The starting design is an antibody Fv modeled against a bacterial ferredoxin. All structures are computed, and each verdict on binding is a prediction drawn from the modeled interface, not a measurement.

Target: MPTIIFHSPDGSSHKVDARVGASAMETAVKVGVPGIVAECGGALSCATCHVFVDSAWIAATGIADEFEDEMLDDAETPRTPTSRLSCQIRVTDDLDGLELTIAPEQ

Starting design: VH: EVQLVESGGGLVQPGGSLRLSCAASGFTFRNHWIHWVRKAPGKGLEWVARIGIRKRITRYADSVKGRFTISADTSKNTAYLQMNSLRAEDTAVYYCSRPNDFDPRALEYWGQGTLVTVSS VL: DIQMTQSPSSLSASVGDRVTITCRASQDINIHLAWYQEKPGKAPKLLIYSADTLQSGVPSRFSGSRSGTDFTLTISSLQPEDFATYYCQQGGGLTWTFGQGTKVEIK

Folding the sequences together gives this model.
Amino acid sequence: MPTIIFHSPDGSSHKVDARVGASAMETAVKVGVPGIVAECGGALSCATCHVFVDSAWIAATGIADEFEDEMLDDAETPRTPTSRLSCQIRVTDDLDGLELTIAPEQ
Amino acid sequence: EVQLVESGGGLVQPGGSLRLSCAASGFTFRNHWIHWVRKAPGKGLEWVARIGIRKRITRYADSVKGRFTISADTSKNTAYLQMNSLRAEDTAVYYCSRPNDFDPRALEYWGQGTLVTVSS
Amino acid sequence: DIQMTQSPSSLSASVGDRVTITCRASQDINIHLAWYQEKPGKAPKLLIYSADTLQSGVPSRFSGSRSGTDFTLTISSLQPEDFATYYCQQGGGLTWTFGQGTKVEIK
């Protein structure tokens, strides 16, 4: 099982086992990681699962496509070059140890 | 059960206007996108427009941009397609559709369609 | 707009045949491709999403694959109910496009 490390806005870190094929958002919500709202449940109709991808992981997670990019412009915390919507990051074995910082406002 | 029901199709002259409705039920309307897709006689499927209900973000195919407006009324769980400056090539069956729960880029739920005929 | 070039435009096949339909995207769309089946007088039916993921309730004889910008729908053993028109659709851009369709006819 790959693991994902979520860094919450309060400074806490959460190492969570993820199912291959689930999203990073689903992984966080399933165990109650603080800071992810995910109001639209991954429908890409909100921006309440906003995370920053650790620099070591940007190549492996890839960049937002235009659909996701459109929604990122509406995020409560302004996007940065490392921003993604965590519902759009699909967990693979290549992502074992992925580090994500949860945006302070969703 | 997710259901989508289109209405408002009919016969209209070139240059005329028509408003289609897509009544939605069985899901939380504001959390989703609604798409319009059309199929002209003897032709393939053509994506027309989409609206994200919560944020009211809209996108249009180039063929209809400036002439068609997609909108929604959350109090009625209904999306609309306002079609202005209609042309003969807009003749088609119009479907509304909602994406799959697991891939917001794929259209799982469809209405049965409403026919629009643009003819002099 | 991202263009989808679908081929062939039509094919004739017999029950039991293996059928392959292809789509090529004009630019990288990652895995964001879906396949649909359309029958006369009915709304399109989603078969495959995310290039290779089978939609719930769709028979396992349908499969999808991707190689770069080339995408393939395969029907491993054609059944009588599979005579229909098939479309690919890209969802990688701000606007979405369908291929022109492939009509699968009985030989």

Numbering runs sequentially along each chain, without an antibody numbering scheme. Binder residues are marked heavy or light.

The binder meets an acidic surface with basic side chains: heavy R50 and R59 pair with target E70, heavy R54 with target E39, heavy K55 with target D74, and heavy R105 with target D65. Heavy W33, heavy R105 and light W96 gather around target F67, while heavy N31 and P104 lie along target residues C40 to S45. Each step starts from the best design so far, the parent.

## Step 1: two light-chain rings

What happens with light H32N and light W96M? Predicted affinity increases, and this becomes the parent. Light N32 in CDR-L1 keeps the hydrogen bond to target D65 with less packing, while light M96 in CDR-L3 gives up the tryptophan's steady contact with target F67. Light G92 gains a backbone hydrogen bond to target F67, and heavy R50 loses its salt bridge. Smaller side chains may let CDR-L3 settle differently, but neither replacement is tested alone.

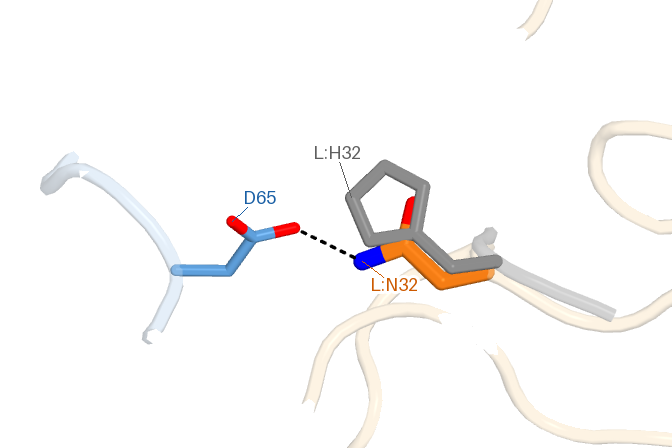
Light H32N near target D65, with the old side chain gray, the new one orange and target residues blue. Here and below, any dashes link polar atoms that lie close in one sampled model; the description keeps to bonds found in a majority of the models.

## Step 2: three CDRs

How do heavy R59N, heavy P104E and light G92P fare? The variant scores far below the parent. In CDR-H2, heavy N59 trades a salt bridge with target E70 for a hydrogen bond. Heavy E104 in CDR-H3 adds contact with target G42, and light P92 keeps its backbone bonds, but light N32 loses its bond to target D65. Removing a positive charge and adding a negative one probably suits this acidic surface poorly.

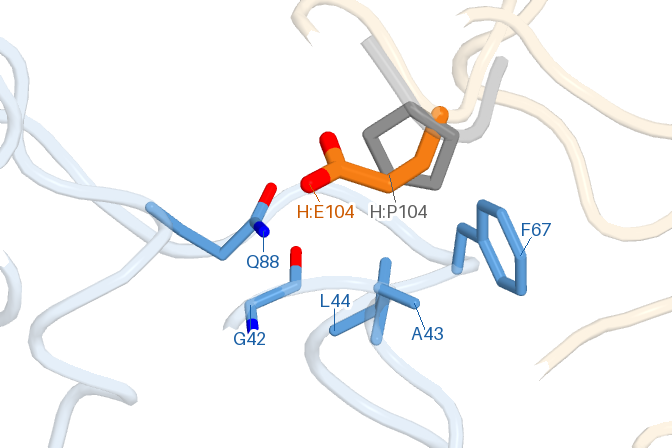
Heavy P104E beside target G42, A43 and L44.

## Step 3: CDR-H1 and CDR-H3

What about heavy N31H with heavy D103S? The pair is computed to be unfavorable, so the parent stays. Heavy H31 retains the asparagine's contacts with target C40 and S45 and adds a hydrogen bond to the backbone of target E39. Heavy 103 has no steady contact either way. These contacts do not explain the decline.

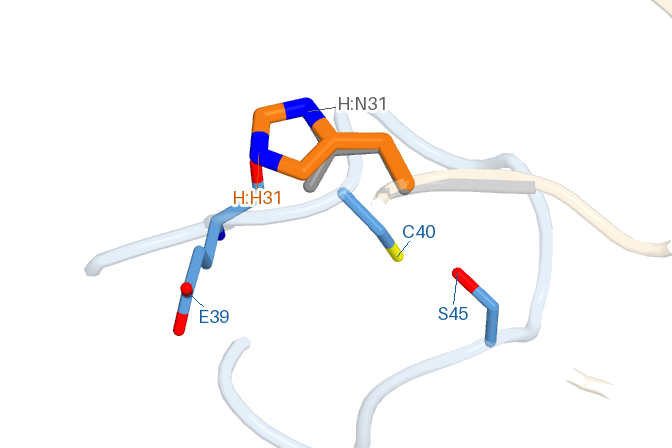
Heavy N31H with target E39, C40 and S45.

## Step 4: adding light 91

What if light G91S joins heavy N31H and heavy D103S? Predicted affinity rises, and all three carry forward. Light S91 rests against target F67, which the glycine only grazed, and the pose shifts. Heavy H31 moves from target C40 to G41 and T48, while heavy S103 brushes target C46 and Q88. Heavy W33 leaves target F67 for E70 and D74, heavy R54 abandons target E39 for D74 and E76, and heavy R30 also pairs with target E76.

Only light G91S separates this variant from the previous one, so it makes the difference in this background, perhaps by favoring a pose that better matches the charges.

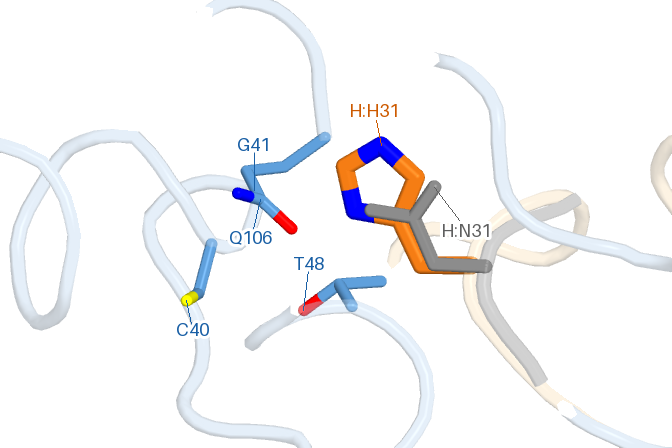
Heavy N31H near target C40, G41 and T48, with the old binder laid onto the new pose.

## Step 5: the two CDR2 loops

What do heavy R54Y and light D52E do? Predicted affinity falls sharply, and no reliable pose emerges. In the parent, heavy R54 forms salt bridges with target D74 and E76, whereas light D52 only skims target R90. Tyrosine cannot supply the arginine's charge, making it the likelier cause.

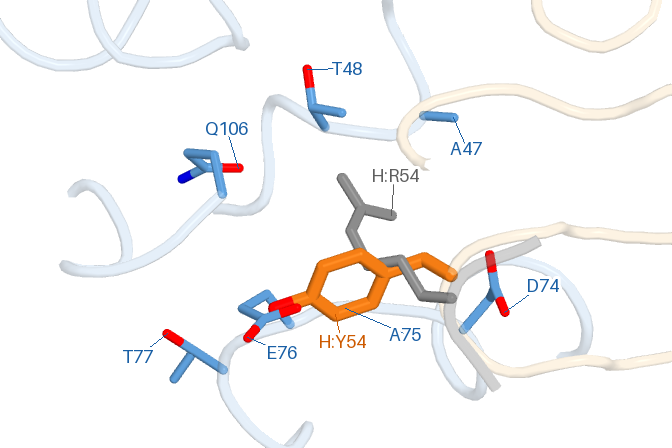
Heavy R54Y near target D74 and E76, with the variant laid onto the parent's pose.

## Step 6: heavy 102 and light 50

Where do heavy F102T and light S50R lead? They are computed to be strongly unfavorable, leaving the binder's placement uncertain. The parent's heavy F102 covers target M25 and L44, a hydrophobic patch that threonine may be too small to fill. Light S50 sits near target R90, which could repel an arginine.

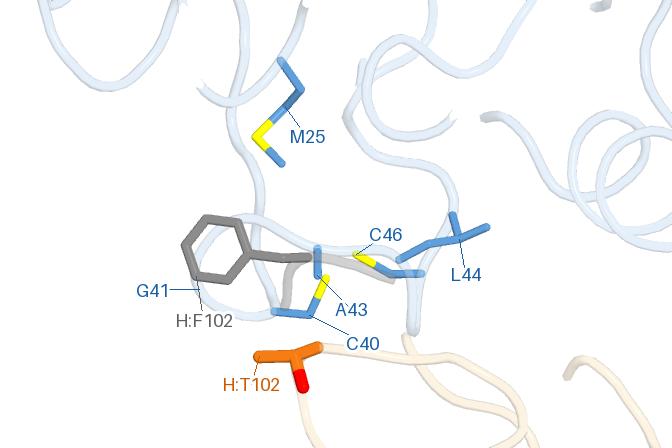
Heavy F102T near target M25 and L44.

## Step 7: CDR-H1 and CDR-L3

How does the binder take heavy H31F, light G93A and light L94T? Predicted affinity decreases greatly. Heavy F31 touches target A43 and T48 but lacks the backbone bond to target S45. Light A93 remains marginal, and the shorter light T94 keeps target E66 while losing E70. Heavy D101 also loses its backbone bond to target C46, suggesting a looser fit on both sides of the site.

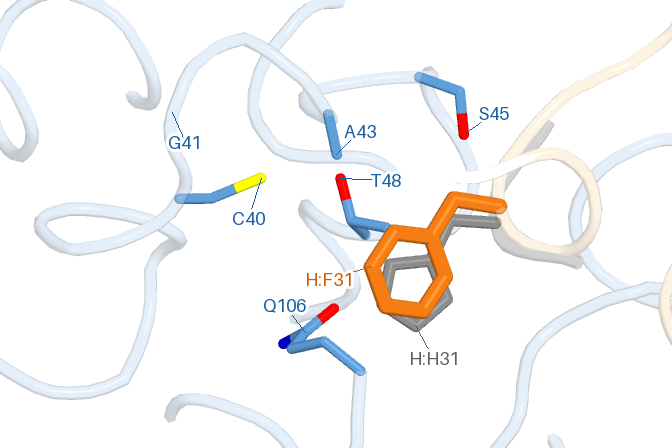
Heavy H31F among target A43, S45 and T48.

## Step 8: heavy 31 and 56

What follows from heavy H31K and heavy R56Q? The result scores well below the parent, with no dependable pose. Heavy H31 fits against target G41 and T48, where a flexible lysine may sit less snugly than a ring. Heavy R56 has little contact with target D74, though its charge could still help at a distance.

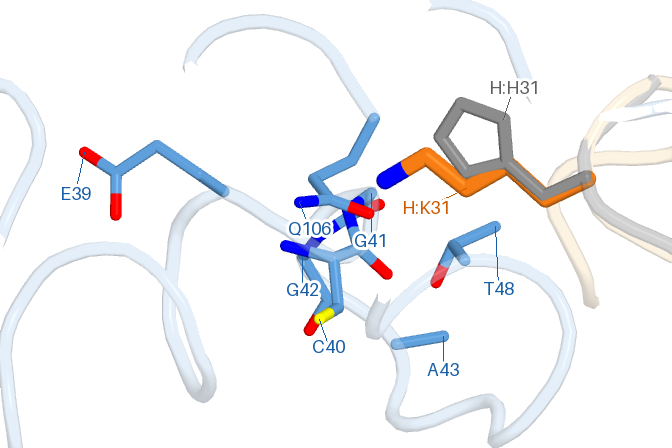
Heavy H31K near target G41 and T48, with the variant laid onto the parent's pose.

## Step 9: the two CDR3 loops

What is the effect of heavy P104G with light G92F? Predicted affinity drops steeply, and the pose is unresolved. The parent's heavy P104 nestles among target C46, F67 and M71; glycine removes both that nonpolar surface and the ring's stiffness. Phenylalanine at light 92 may also crowd the space beside target D65.

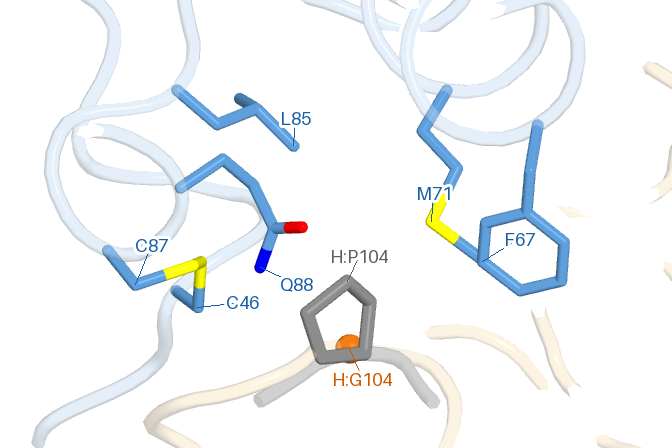
Heavy P104G near target C46, F67 and M71, with the variant laid onto the parent's pose.

## Step 10: three aromatics

How do heavy R54Y, heavy R105F and light S50Y compare with the parent? They score far below it and yield no convincing complex. The replacements remove the charges that pair heavy 54 with target D74 and E76 and heavy 105 with target D65, and add bulk beside target R90. Aromatic rings probably cannot compensate for those salt bridges.

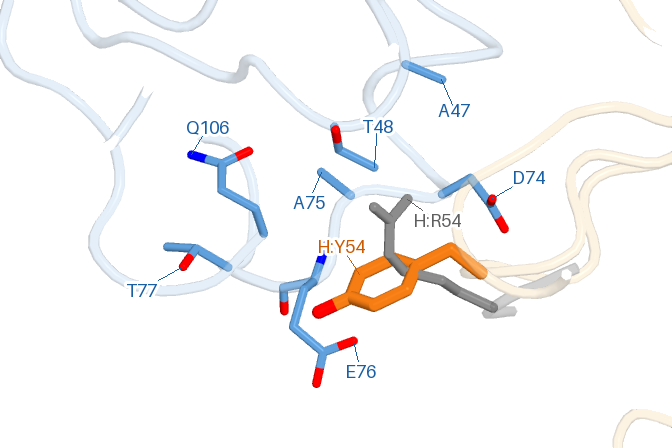
Heavy R54Y beside target D74, A75 and E76, with the variant laid onto the parent's pose.

## Step 11: heavy 102, heavy 105 and light 50

What comes of heavy F102Y, heavy R105K and light S50K? The set is computed to be highly unfavorable, without a settled pose. Lysine keeps the charge of heavy R105 but lacks its flat guanidinium group, which may help it engage target D65, F67 and Q88 together. Tyrosine brings a hydroxyl toward hydrophobic target M25 and L44, and light K50 puts positive charge near target R90. Any of these could contribute.

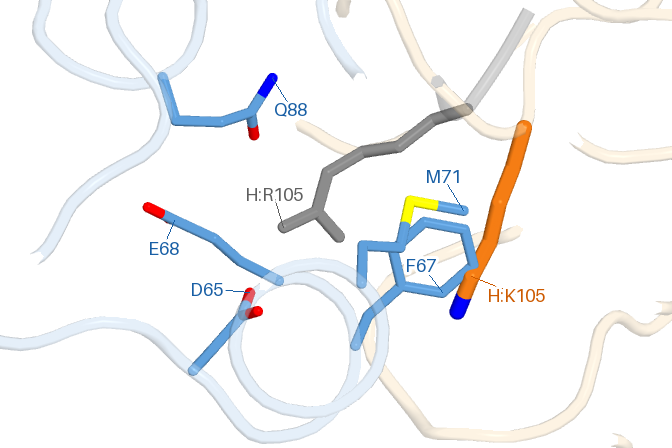
Heavy R105K near target D65, F67 and Q88, with the variant laid onto the parent's pose.

## Step 12: across the heavy chain

And heavy H31K, heavy K55R and heavy P104A? Predicted affinity decreases markedly. Heavy K31 keeps the bond to target S45 but loses target G41 and T48, and heavy A104 no longer reaches target F67. Heavy R55 adds a bond to the backbone of target E76, and light D52 pairs with target R90. These gains apparently fail to offset thinner packing and the loss of bonds from heavy R54 and D101 to the target's backbone.

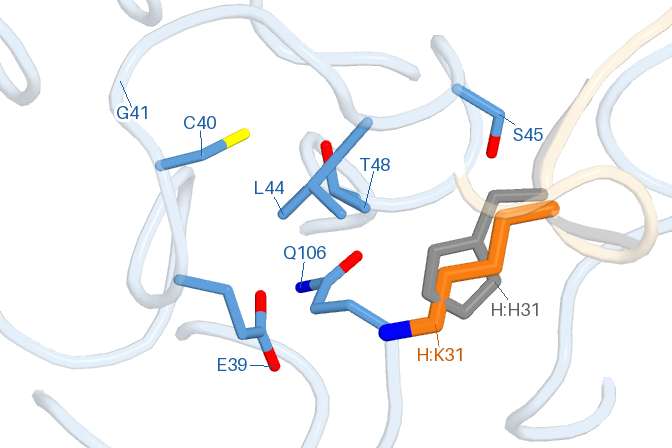
Heavy H31K with target G41, S45 and T48.

## Step 13: heavy 53 and light 93

What changes with heavy I53L and light G93Y? The variant scores below the parent. Heavy L53 gains a backbone bond to target D74, while light Y93, despite its size, still only brushes target E66 and F67. Other contacts appear, but heavy R54 and D101 lose their bonds to the target's backbone, and light I31 leaves target R90. The exchange does not clearly explain the outcome.

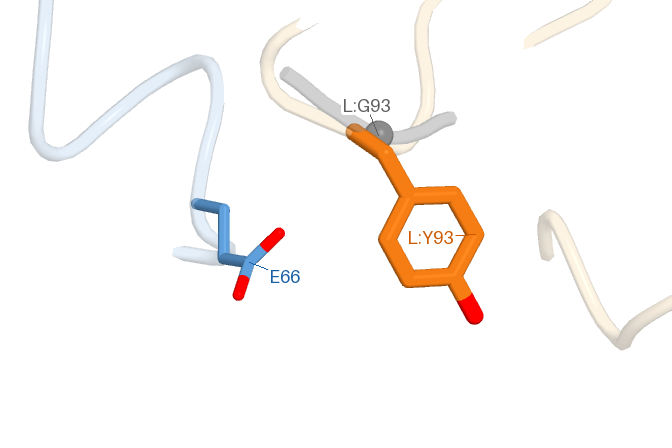
Light G93Y near target E66.

## Step 14: heavy 101 and light 92

How does heavy D101I do alongside light G92E? Predicted affinity falls a long way. Heavy I101 still touches target L44 but loses the backbone bond to target C46, hinting that the side chain influences the loop's position. Light E92 finds no steady partner and may be repelled by target D65. Light S91 also loses target F67.

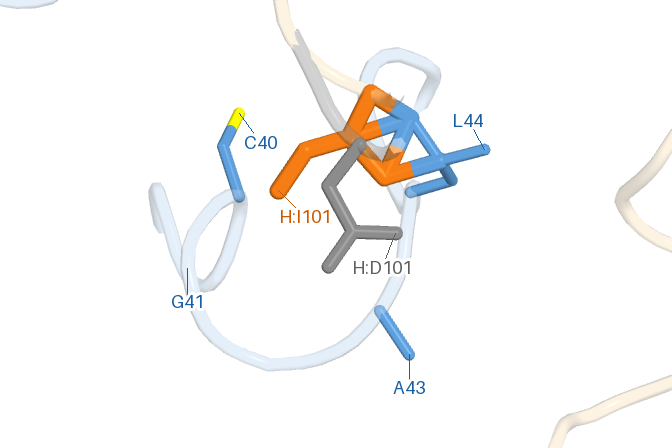
Heavy D101I near target A43 and L44, with the old binder laid onto the new pose.

## Step 15: three amides

What results from heavy G52N, heavy R59N and heavy R105Q? The combination is computed to be very unfavorable, and no pose is trustworthy. Neutral amides cannot reproduce the salt bridges from heavy R59 to target E70 and heavy R105 to target D65, a plausible cause. Heavy N52 also adds bulk where glycine just grazes target D74.

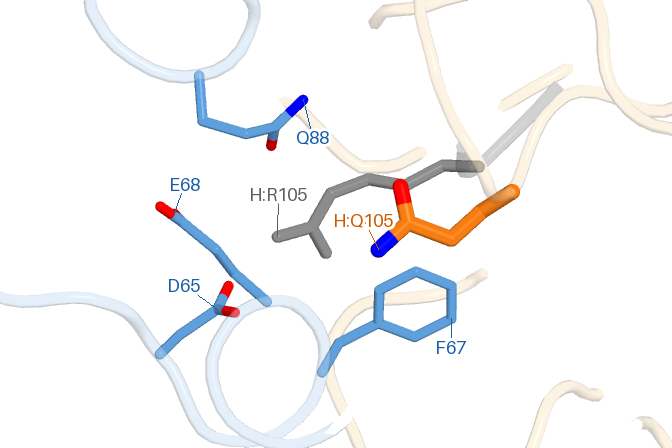
Heavy R105Q near target D65, F67 and Q88, with the variant laid onto the parent's pose.

## Step 16: CDR-H2 and CDR-H3

What about heavy R59Y, heavy D101L and heavy F102W? Predicted affinity is much lower, with no reliable placement. Tyrosine removes the charge facing target E70. Leucine may disturb the loop where heavy D101 bonds to target C46, and tryptophan may overfill the space beside target M25 and L44.

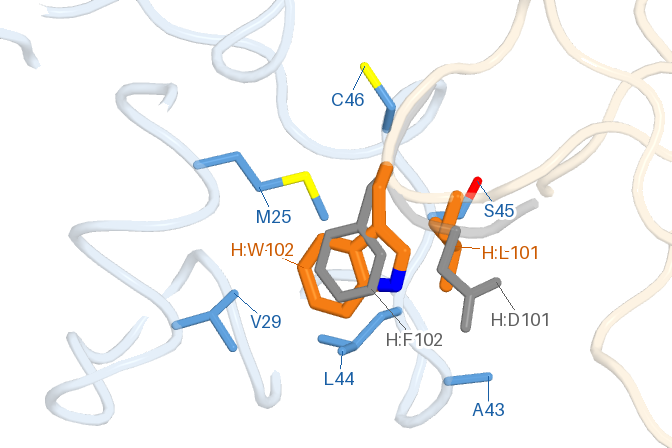
Heavy F102W and D101L near target M25, L44 and C46, with the variant laid onto the parent's pose.

## What this target wants

The best design comes from step 4 and carries heavy N31H and D103S with light H32N, G91S and W96M. It scores far above the start, and its modeled interface is confident.

Final design: VH: EVQLVESGGGLVQPGGSLRLSCAASGFTFRHHWIHWVRKAPGKGLEWVARIGIRKRITRYADSVKGRFTISADTSKNTAYLQMNSLRAEDTAVYYCSRPNDFSPRALEYWGQGTLVTVSS VL: DIQMTQSPSSLSASVGDRVTITCRASQDININLAWYQEKPGKAPKLLIYSADTLQSGVPSRFSGSRSGTDFTLTISSLQPEDFATYYCQQSGGLTMTFGQGTKVEIK

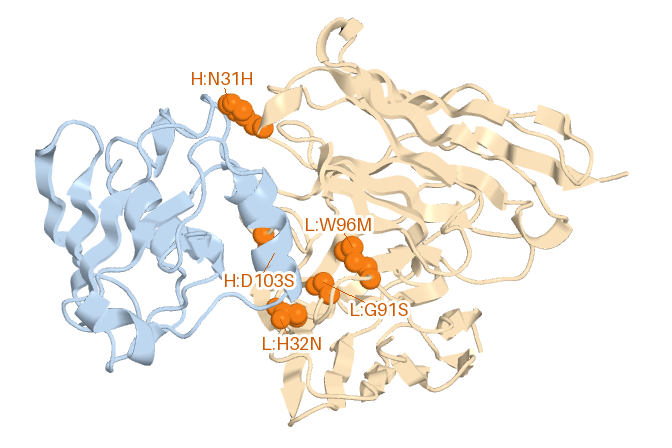
The whole final complex, with the target pale blue, the binder pale orange and side chains that differ from the start as orange spheres.

The predictions favor positive charge facing the target's acids: heavy R30 and R54 at target E76, heavy R54 and K55 at target D74, heavy R50 and R59 at target E70, and heavy R105 at target D65.

They also favor closely fitted packing. Heavy P104, light S91 and light M96 surround target F67, heavy F102 covers target M25 and L44, and heavy W33 lies across target E70, M71 and D74. Heavy H31 and D101 add backbone bonds to target S45 and C46.

Most replacements come in groups, so individual blame remains an inference. The modeled results argue against removing the arginines at heavy 54, 59 and 105, altering heavy 101, 102 or 104, enlarging light G92, or placing large or basic side chains at light 50 beside target R90.